# A minibinder against a DUF3293 protein

The target is a DUF3293 domain-containing protein from a Planctomycetaceae bacterium.

Target sequence: MSGNHEFPSEYFRTLFRVDSQCPPWPACFAIVTACQTTGSRWPDSVNQLCDQRLYNWLLGCGLQPIRITGYSPDSGHAEPGWTVALELGLCCRLGHAFRQHAVYWVQADDLRVVCCAQPSQWRAVGSFRRRLRTIGRCADTATNPAPGWPTQFTVQ

The site comprises a pocket lined largely by strands, the loops beside it, and a neighbouring helical face. The binder has 67 residues, arranged as an N-terminal tail and three helices.

Starting binder: FYVDLTRAEAREMHRRMREAAGGADADQEALDDLLERYDDAAEEGDEAEQKRLVEEYFALFNRIFRR

Here is the predicted structure of the unmutated complex.
């Protein structure tokens, strides 16, 4: 246990969906979103630019980012992201720059949620493979959610 | 990544994260300052300022993450 930071329980129920079957996963990687889809969200056009900026930046680093979306099965809230096969500290700086509270970190099958502002603050989540879903015949409810298409935070 | 938060809750979380970081990274402080100005413009409905701040954000991002 590496600190006193509390993560909302939703981080421990997040699932991940990908478009392709069994891609060659890096040995270690973060899952980082560039889209702000809750709270003080960006306009859709800005989220698309941020998402493209992250992707292009990763390509410029010589990486092969895999599209991966973190989502809540209960609410449908979804945040499209990319795999980032860089050291954890840099991944956290990147997430912070995109206004994120946390990134996910995968080492083999071990999944963590890590606070971007304080990378020493993290919690084990469990098995990455058990939370992974692939786009299939009827498996997923959304096949390519646009960034910023909110599962609205509804205050009725 | 976030959870479903209201605007007020997200701004409070950002404030706590910034205080916990202690201001040790000038580049991150500059991004945080700019994004706070964006949130202010958004609350005021100042679309021209929001657009300008997005341009400044991308310019600052590029300077910080030169690779």
């Amino acid at each position: 246990m590496s600190g006193n930071h509390e993560f909302p329980s939703e981080y421990f129920r997040t699932l991940f969906r990908v478009d392709s079957q069994c891609p060659p996963w890096p040995a270690c990687f973060a899952i980082v979103t560039a889209c702000q889809t809750t709270g003080s969200r960006w306009p859709d056009s800005v989220n698309q630019l941020c998402d493209q900026r992250l992707y292009n930046w990763l390509l410029g680093c010589g990486l092969q980012p895999i599209r991966i979306t973190g989502y809540s099965p209960d609410s449908g809230h979804a945040e499209p992201g990319w795999t980032v096969a860089l050291e954890l500290g840099l991944c956290c700086r990147l997430g912070h720059a995109f206004r994120q509270h946390a990134v996910y970190w995968v080492q083999a099958d071990d999944l963590r949620v890590v606070c971007c502002a304080q990378p020493s603050q993290w919690r084990a989540v469990g098995s990455f493979r058990r939370r992974l879903r692939t786009i299939g015949r009827c498996a997923d409810t959304a096949t390519n959610p646009a960034p910023g298409w909110p599962t609205q935070f509804t205050v009725q | 990544f976030y959870v479903d938060l209201t605007r007020a809750e997200a701004r409070e979380m950002h404030r706590r994260m910034r205080e916990a970081a202690g201001g040790a990274d000038a580049d991150q402080e500059a991004l945080d300052d700019l994004l706070e100005r964006y949130d202010d413009a958004a609350e005021e409905g100042d679309e021209a300022e929001q657009k300008r701040l997005v341009e400044e954000y991308f310019a600052l991002f590029n300077r910080i993450f030169r690779r």

Binder F1 sits in the pocket among target I31, V32, T33, G70, E79 and Y104. The binder's first helix meets target H101, its second crosses target W42 and R99, and its third lays aromatic side chains against target R53, W57 and A97.

All structures and binding effects here are computed predictions, not measurements. Each trial makes one or more swaps in the template, the best design so far, and is compared with it. Residues belong to the binder unless labelled as the target's.

## The central loops and the helical face

Trial 1 combines R7I, L35Y and D39A, and the modelled interface improves. In the second helix, Y35 keeps leucine's contacts with target W42 and R99, and adds packing against target R41 and a hydrogen bond to its backbone. I7 settles against target G39, which arginine only grazed, while A39 gives up a salt bridge to target R99. Tyrosine's ring and hydroxyl plausibly suit this partly polar loop, though no swap is tested alone. All three enter the template.

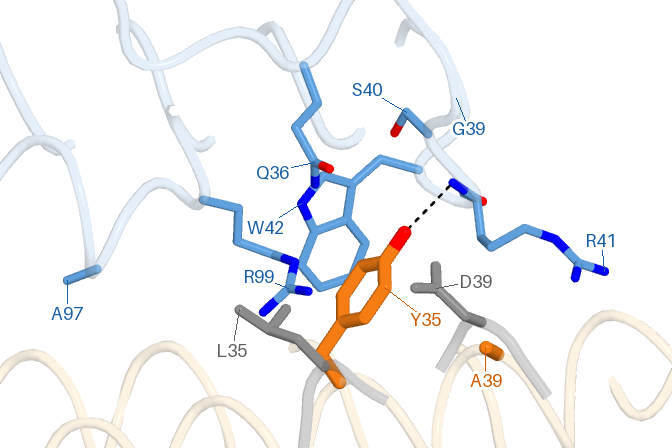
L35Y and D39A near target R41, W42 and R99, with old side chains gray, new ones orange and target residues blue. In every panel, a dashed line is a polar contact in that particular model; the description keeps to bonds found in a majority of the models.

Trial 2 makes F58Y, F61R and F65Y, and predicted affinity is far lower. The three phenylalanines cover a stretch of target that includes C50, R53, W57, L94, A97 and F98, and the variant cannot be placed reliably. Adding hydroxyls and a charge to this nonpolar strip of the third helix probably makes it harder to bury.

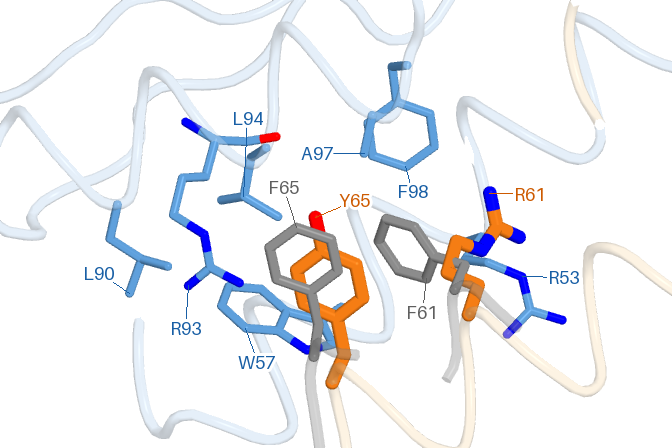
F65Y and F61R, overlaid on the template pose, near target R53, W57, L94 and F98.

With A39S and F61L, trial 3 comes out far behind in the prediction. F61 rests against target R53, A97 and F98, whereas leucine only brushes target W57 in a shifted pose. S39 loses alanine's marginal contact with target R41. Losing the broad ring is the likelier cause, but the two swaps are not separated.

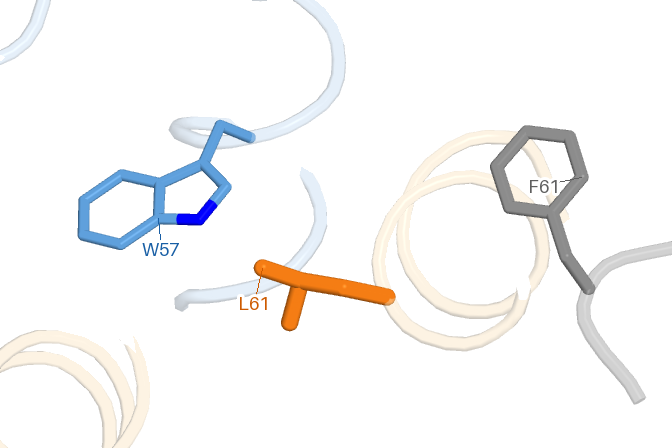
F61L near target W57, with the template overlaid on the variant's pose.

## The pocket and its neighbouring loops

Trial 4, carrying F1N, M17Q and A42V, ranks lower. N1 makes several hydrogen bonds but gives up phenylalanine's packing in the pocket. Q17 stays against target H96, H101 and A117 and bonds to the backbone of that H101, while V42 scarcely reaches target S40. The new polar bonds apparently cannot make up for an emptied pocket, although the other swaps may contribute.

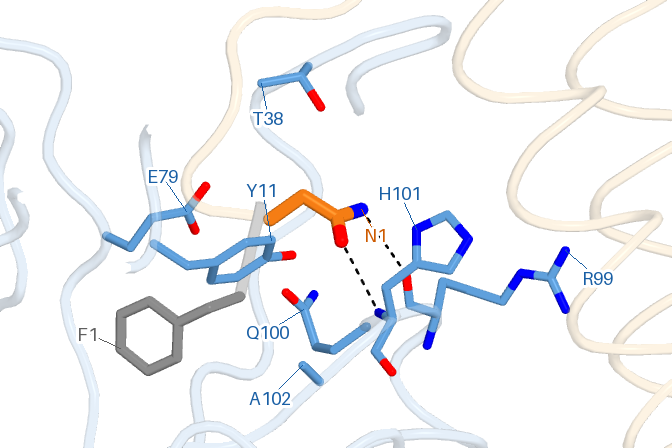
F1N among target Y11, E79, Q100 and H101.

Trial 5 pairs Y35F with Y38Q and is predicted to bind far worse. Both tyrosines hydrogen-bond to the backbone of target R41 and lie against target R41 and W42. Afterwards both bonds are gone, F35 touches only target R99, and Q38 only target W42. This suggests that the loop favors rings that also carry a hydrogen-bonding group.

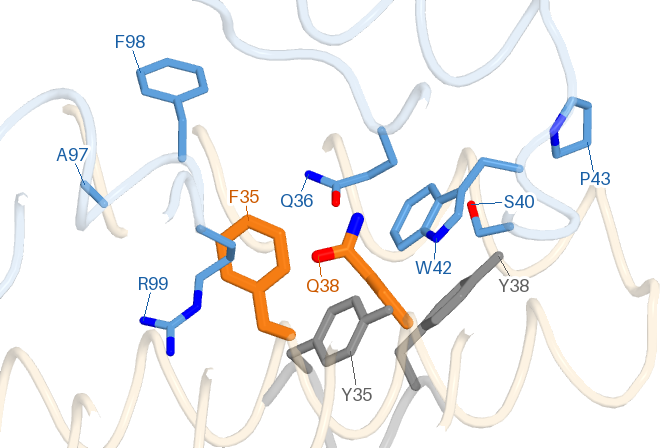
Y35F and Y38Q near target S40, W42 and R99.

Trial 6 makes the single swap Y2R, and predicted affinity is higher. Arginine preserves tyrosine's hydrogen bond to the backbone of target R99 and its packing with target Q100 and H101. It also reaches target Q36 and bonds to the backbone of target T38. A long, flexible side chain with several hydrogen-bond donors seems well suited to bridging these two loops. R2 joins the template.

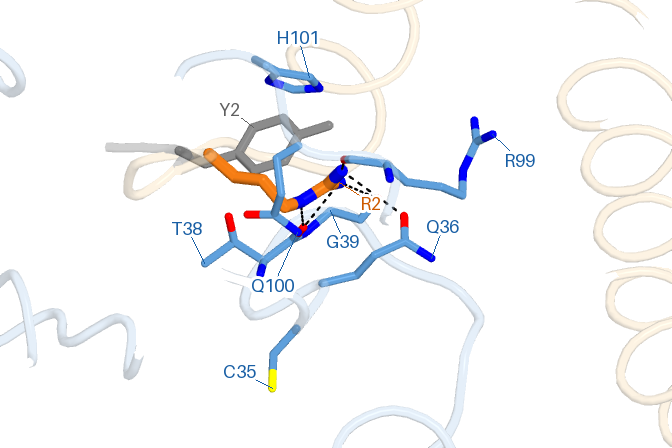
Y2R among target Q36, T38, R99 and H101.

## The third helix and the tail

In trial 7, K51E ranks far lower. Neither lysine nor glutamate holds a steady target contact from this third-helix position. The pose nevertheless shifts, and the tail loses contacts with target F16, T33 and Q36. The local contacts do not explain why a charge reversal here has that effect.

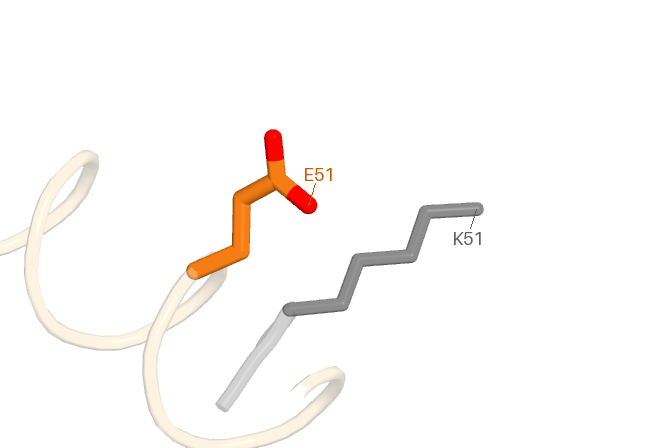
K51E, with the template overlaid on the variant's pose and no target residue close enough to draw.

Trial 8 tests Y57F, and the modelled interface deteriorates sharply. Y57 lies against target W42 and R99 and hydrogen-bonds to the backbone of target A97; the variant has no dependable bound arrangement. Since only the hydroxyl is removed, its bond probably helps to position the third helix.

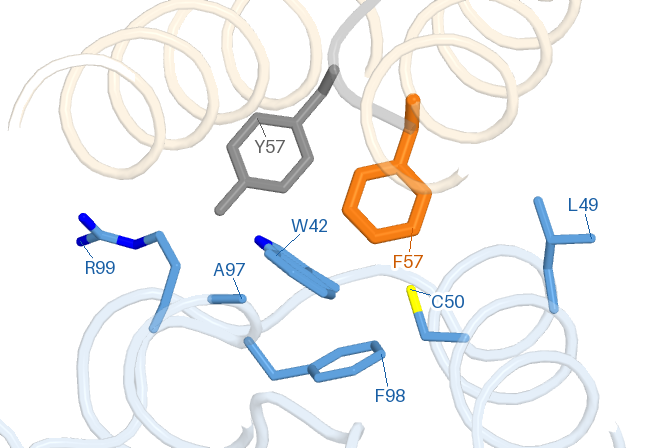
Y57F near target W42, A97, F98 and R99.

Trial 9 combines V3P, I7R and Y57F and comes out behind in the prediction. P3 retains valine's packing with target E10 and Y11 and adds target P8, while R7 hydrogen-bonds to target S40. F57 now touches target F98 in place of tyrosine's partners. The setback is smaller than with Y57F alone, so the other two swaps may together compensate in part.

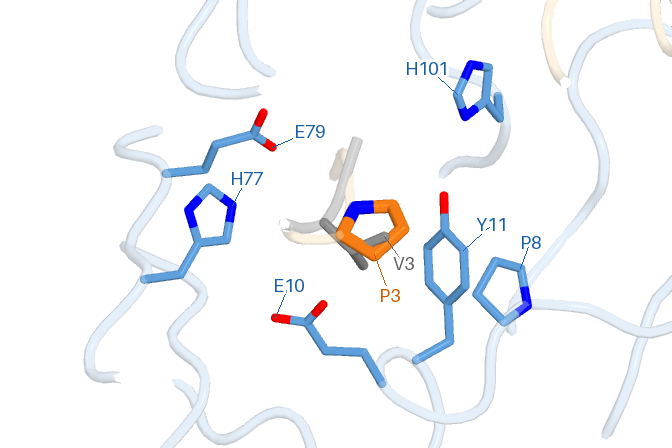
V3P beside target P8, E10 and Y11.

## The rim and the base of the tail

With R18V in trial 10, predicted affinity is far lower. R18, in the first helix, has no lasting contact with the target, yet the variant cannot be docked with confidence. Valine's weak preference for helices could matter, but the contacts offer no explanation.

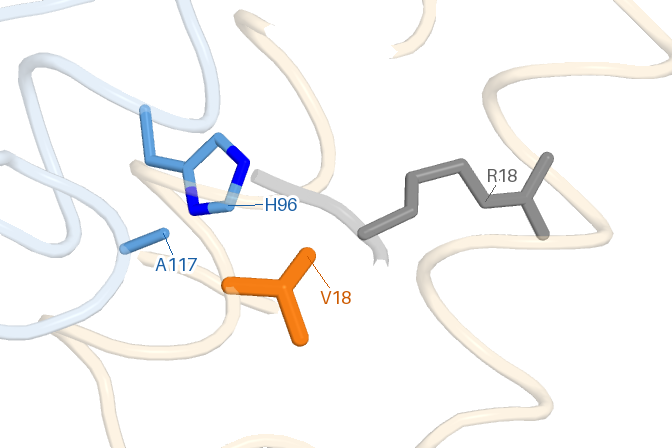
R18V, overlaid on the template pose, near target H96 and A117.

Trial 11 brings V3M and Q28W together and is predicted to bind much worse. In the template, V3 nestles against target E10 and Y11, and Q28 in the second helix hydrogen-bonds to the backbones of target H96 and A97. The variant's placement is uncertain. Tryptophan cannot reproduce glutamine's amide, and methionine may fit the tail poorly, so either could be responsible.

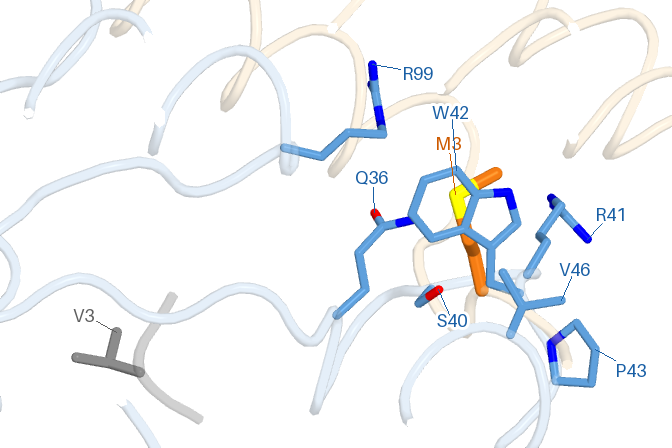
V3M, overlaid on the template pose, with target Q36, R41, W42 and R99.

Trial 12, with L5H and Q28Y, ranks far lower. L5 only lightly touches target T38, G39 and H101, and no convincing complex emerges after the swaps. The glutamine that bonds to the target backbone is again replaced by a bulky ring, but its share of the loss is unknown.

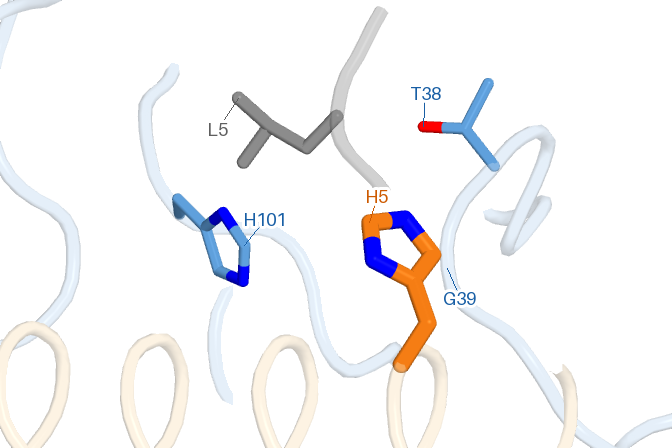
L5H, overlaid on the template pose, near target T38, G39 and H101.

Trial 13 makes L5S alone and comes out far behind in the prediction, also without a reliable pose. Leucine's light target contacts hardly account for so large a loss. Its nonpolar bulk may brace the junction between the tail and first helix, an inference that would also fit the histidine variant.

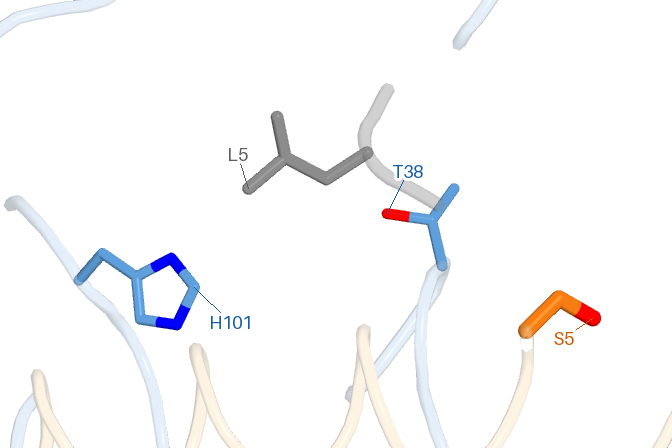
L5S, overlaid on the template pose, near target T38 and H101.

## The helical bundle's contact face

Trial 14 introduces D25S, Y38M and K51E, and the modelled interface deteriorates greatly. S25 loses aspartate's salt bridge to target R93, M38 still meets target W42, and position 51 remains out of contact. A new salt bridge from E55 to target R53 does not rescue the design. Because K51E alone is already damaging on this template, the cost of the other swaps is unclear.

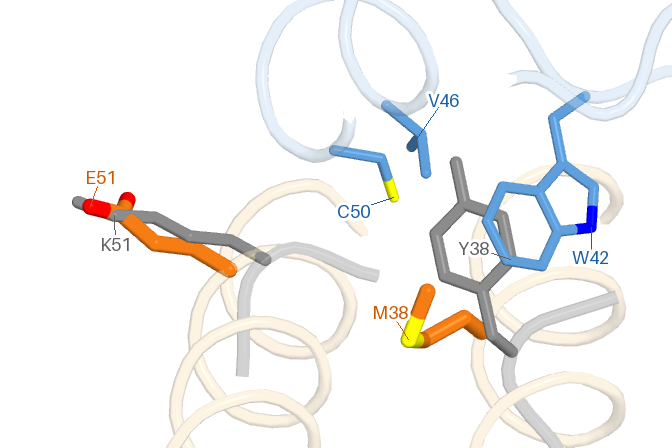
Y38M and K51E with target W42, V46 and C50, the template overlaid on the variant's pose.

For A20N, L31R and E43D in trial 15, predicted affinity is much lower. In the template, A20 skims target Q118, L31 sits against target A97, and E43 has no steady partner. The variant finds no trustworthy placement. A charged arginine is plausibly a poor match for the target alanine's methyl group, though that swap is not isolated.

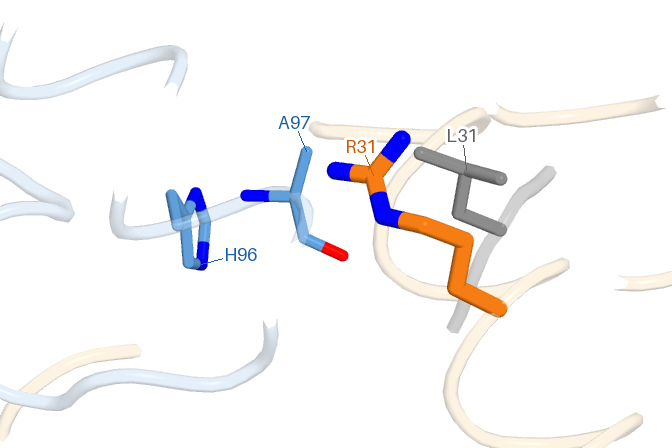
L31R beside target H96 and A97.

Trial 16 combines V3I, M13F and F65V and ranks far lower. V3 and M13 normally sit by target Y11 and H101 respectively, while F65 spans target W57, R93, L94 and A97. The new contacts cannot be assigned with confidence. Valine is probably too small to cover that helical patch, and the other two swaps may add crowding near the pocket.

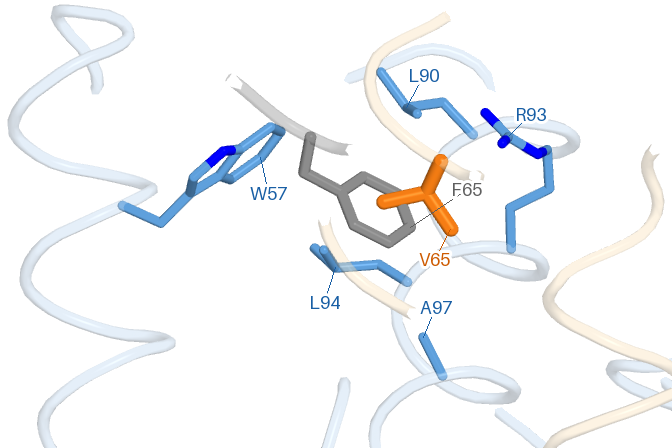
F65V, overlaid on the template pose, near target W57, R93, L94 and A97.

## The chain ends and the periphery

Trial 17 pairs V3P with K51E and is predicted to bind better. P3 keeps the contact with target Y11 and the backbone hydrogen bond to target T38. It trades packing with target E10 for target P8 and, lacking a backbone NH, loses the bond to target E79. E51 still has no steady partner, while F1 gains target V32 and I7 gains target R41.

This design differs from that of trial 7 only by proline, so V3P makes the difference when E51 is present, perhaps by stiffening the tail in a shape that fits. Whether E51 itself helps here is unknown. Both swaps enter the template.

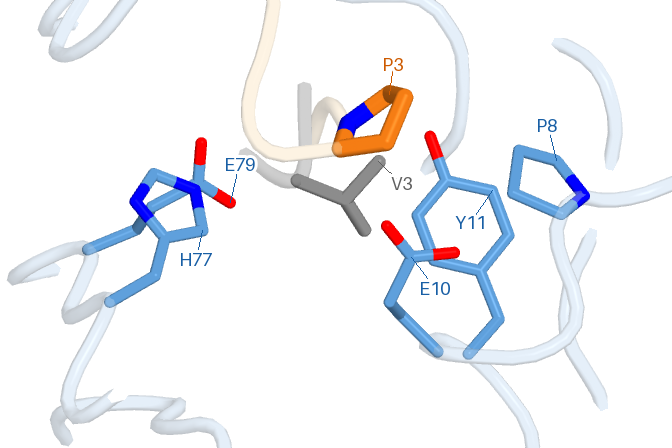
V3P near target P8, E10, Y11 and E79.

With E43M, trial 18 comes out far behind in the prediction. Glutamate, in the second helix, just reaches target R41, whereas methionine holds no contact. Some distance away, F1 trades target I31, V32 and T33 for target Y11, T14 and Y71. Lost charge attraction may contribute, but so faint a contact does not readily explain the rearrangement.

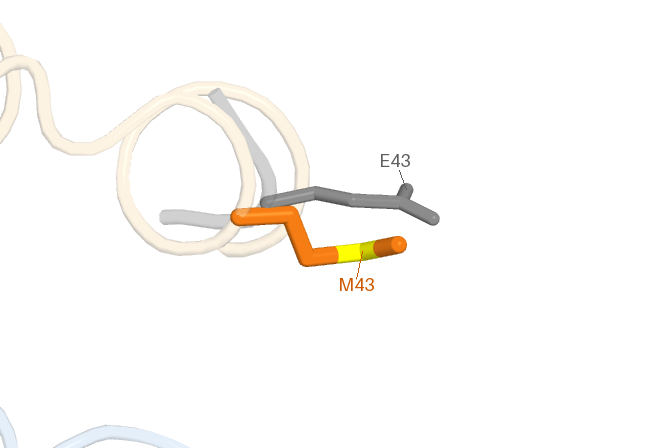
E43M, with the template overlaid on the variant's pose and no target residue close enough to draw.

Trial 19 makes F1G and R67A, and the modelled interface deteriorates severely. Glycine removes the ring that fills the pocket, and alanine removes the long side chain lying against target W57, G60 and C61. No credible pose remains. Both ends lose packing groups at once, so neither swap can take all the blame.

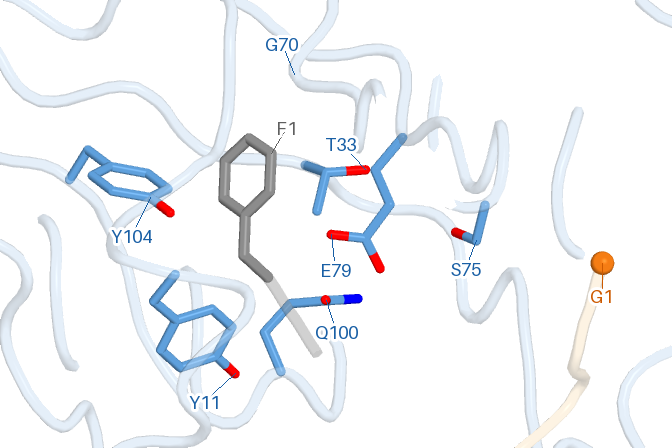
F1G, overlaid on the template pose, among target Y11, T33, E79 and Y104.

## The whole interface

The best design is that of trial 17, which carries Y2R, V3P, R7I, L35Y, D39A and K51E. It ranks far higher than the starting binder in the prediction.

Final binder: FRPDLTIAEAREMHRRMREAAGGADADQEALDDLYERYADAAEEGDEAEQERLVEEYFALFNRIFRR

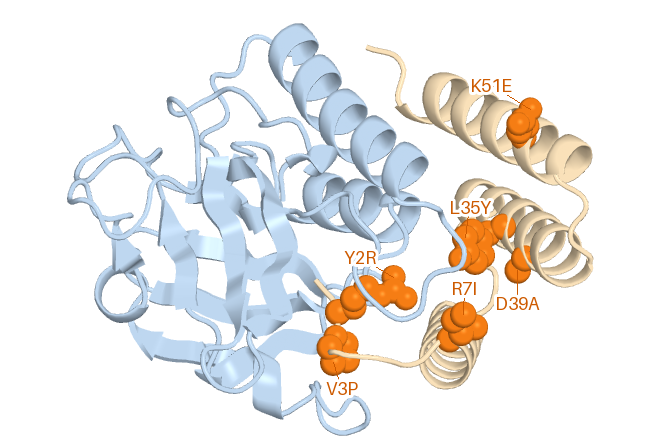
The final complex, with the target pale blue, the binder pale orange and side chains that differ from the start as orange spheres.

At the pocket, the predictions favor a tail with an aromatic anchor at position 1, arginine at 2 to bond with the backbones of target T38 and R99, and leucine at 5. Proline at 3 is favored in the company of E51.

Around target W42 and R99, they favor tyrosines at 35, 38 and 57, which combine ring packing with hydrogen bonds to the target backbone. The evidence is cleanest for the hydroxyl of Y57. Along the target's helical face, they favor phenylalanines at 58, 61 and 65, a nonpolar L31 and the amide of Q28, although these preferences rest on combined swaps.

The predictions argue against shrinking the aromatic anchors, making the nonpolar face polar, or removing groups that bond to the target backbone. They also favor keeping R18 and E43 and avoiding K51E without P3: a position with little direct contact is not necessarily free to change.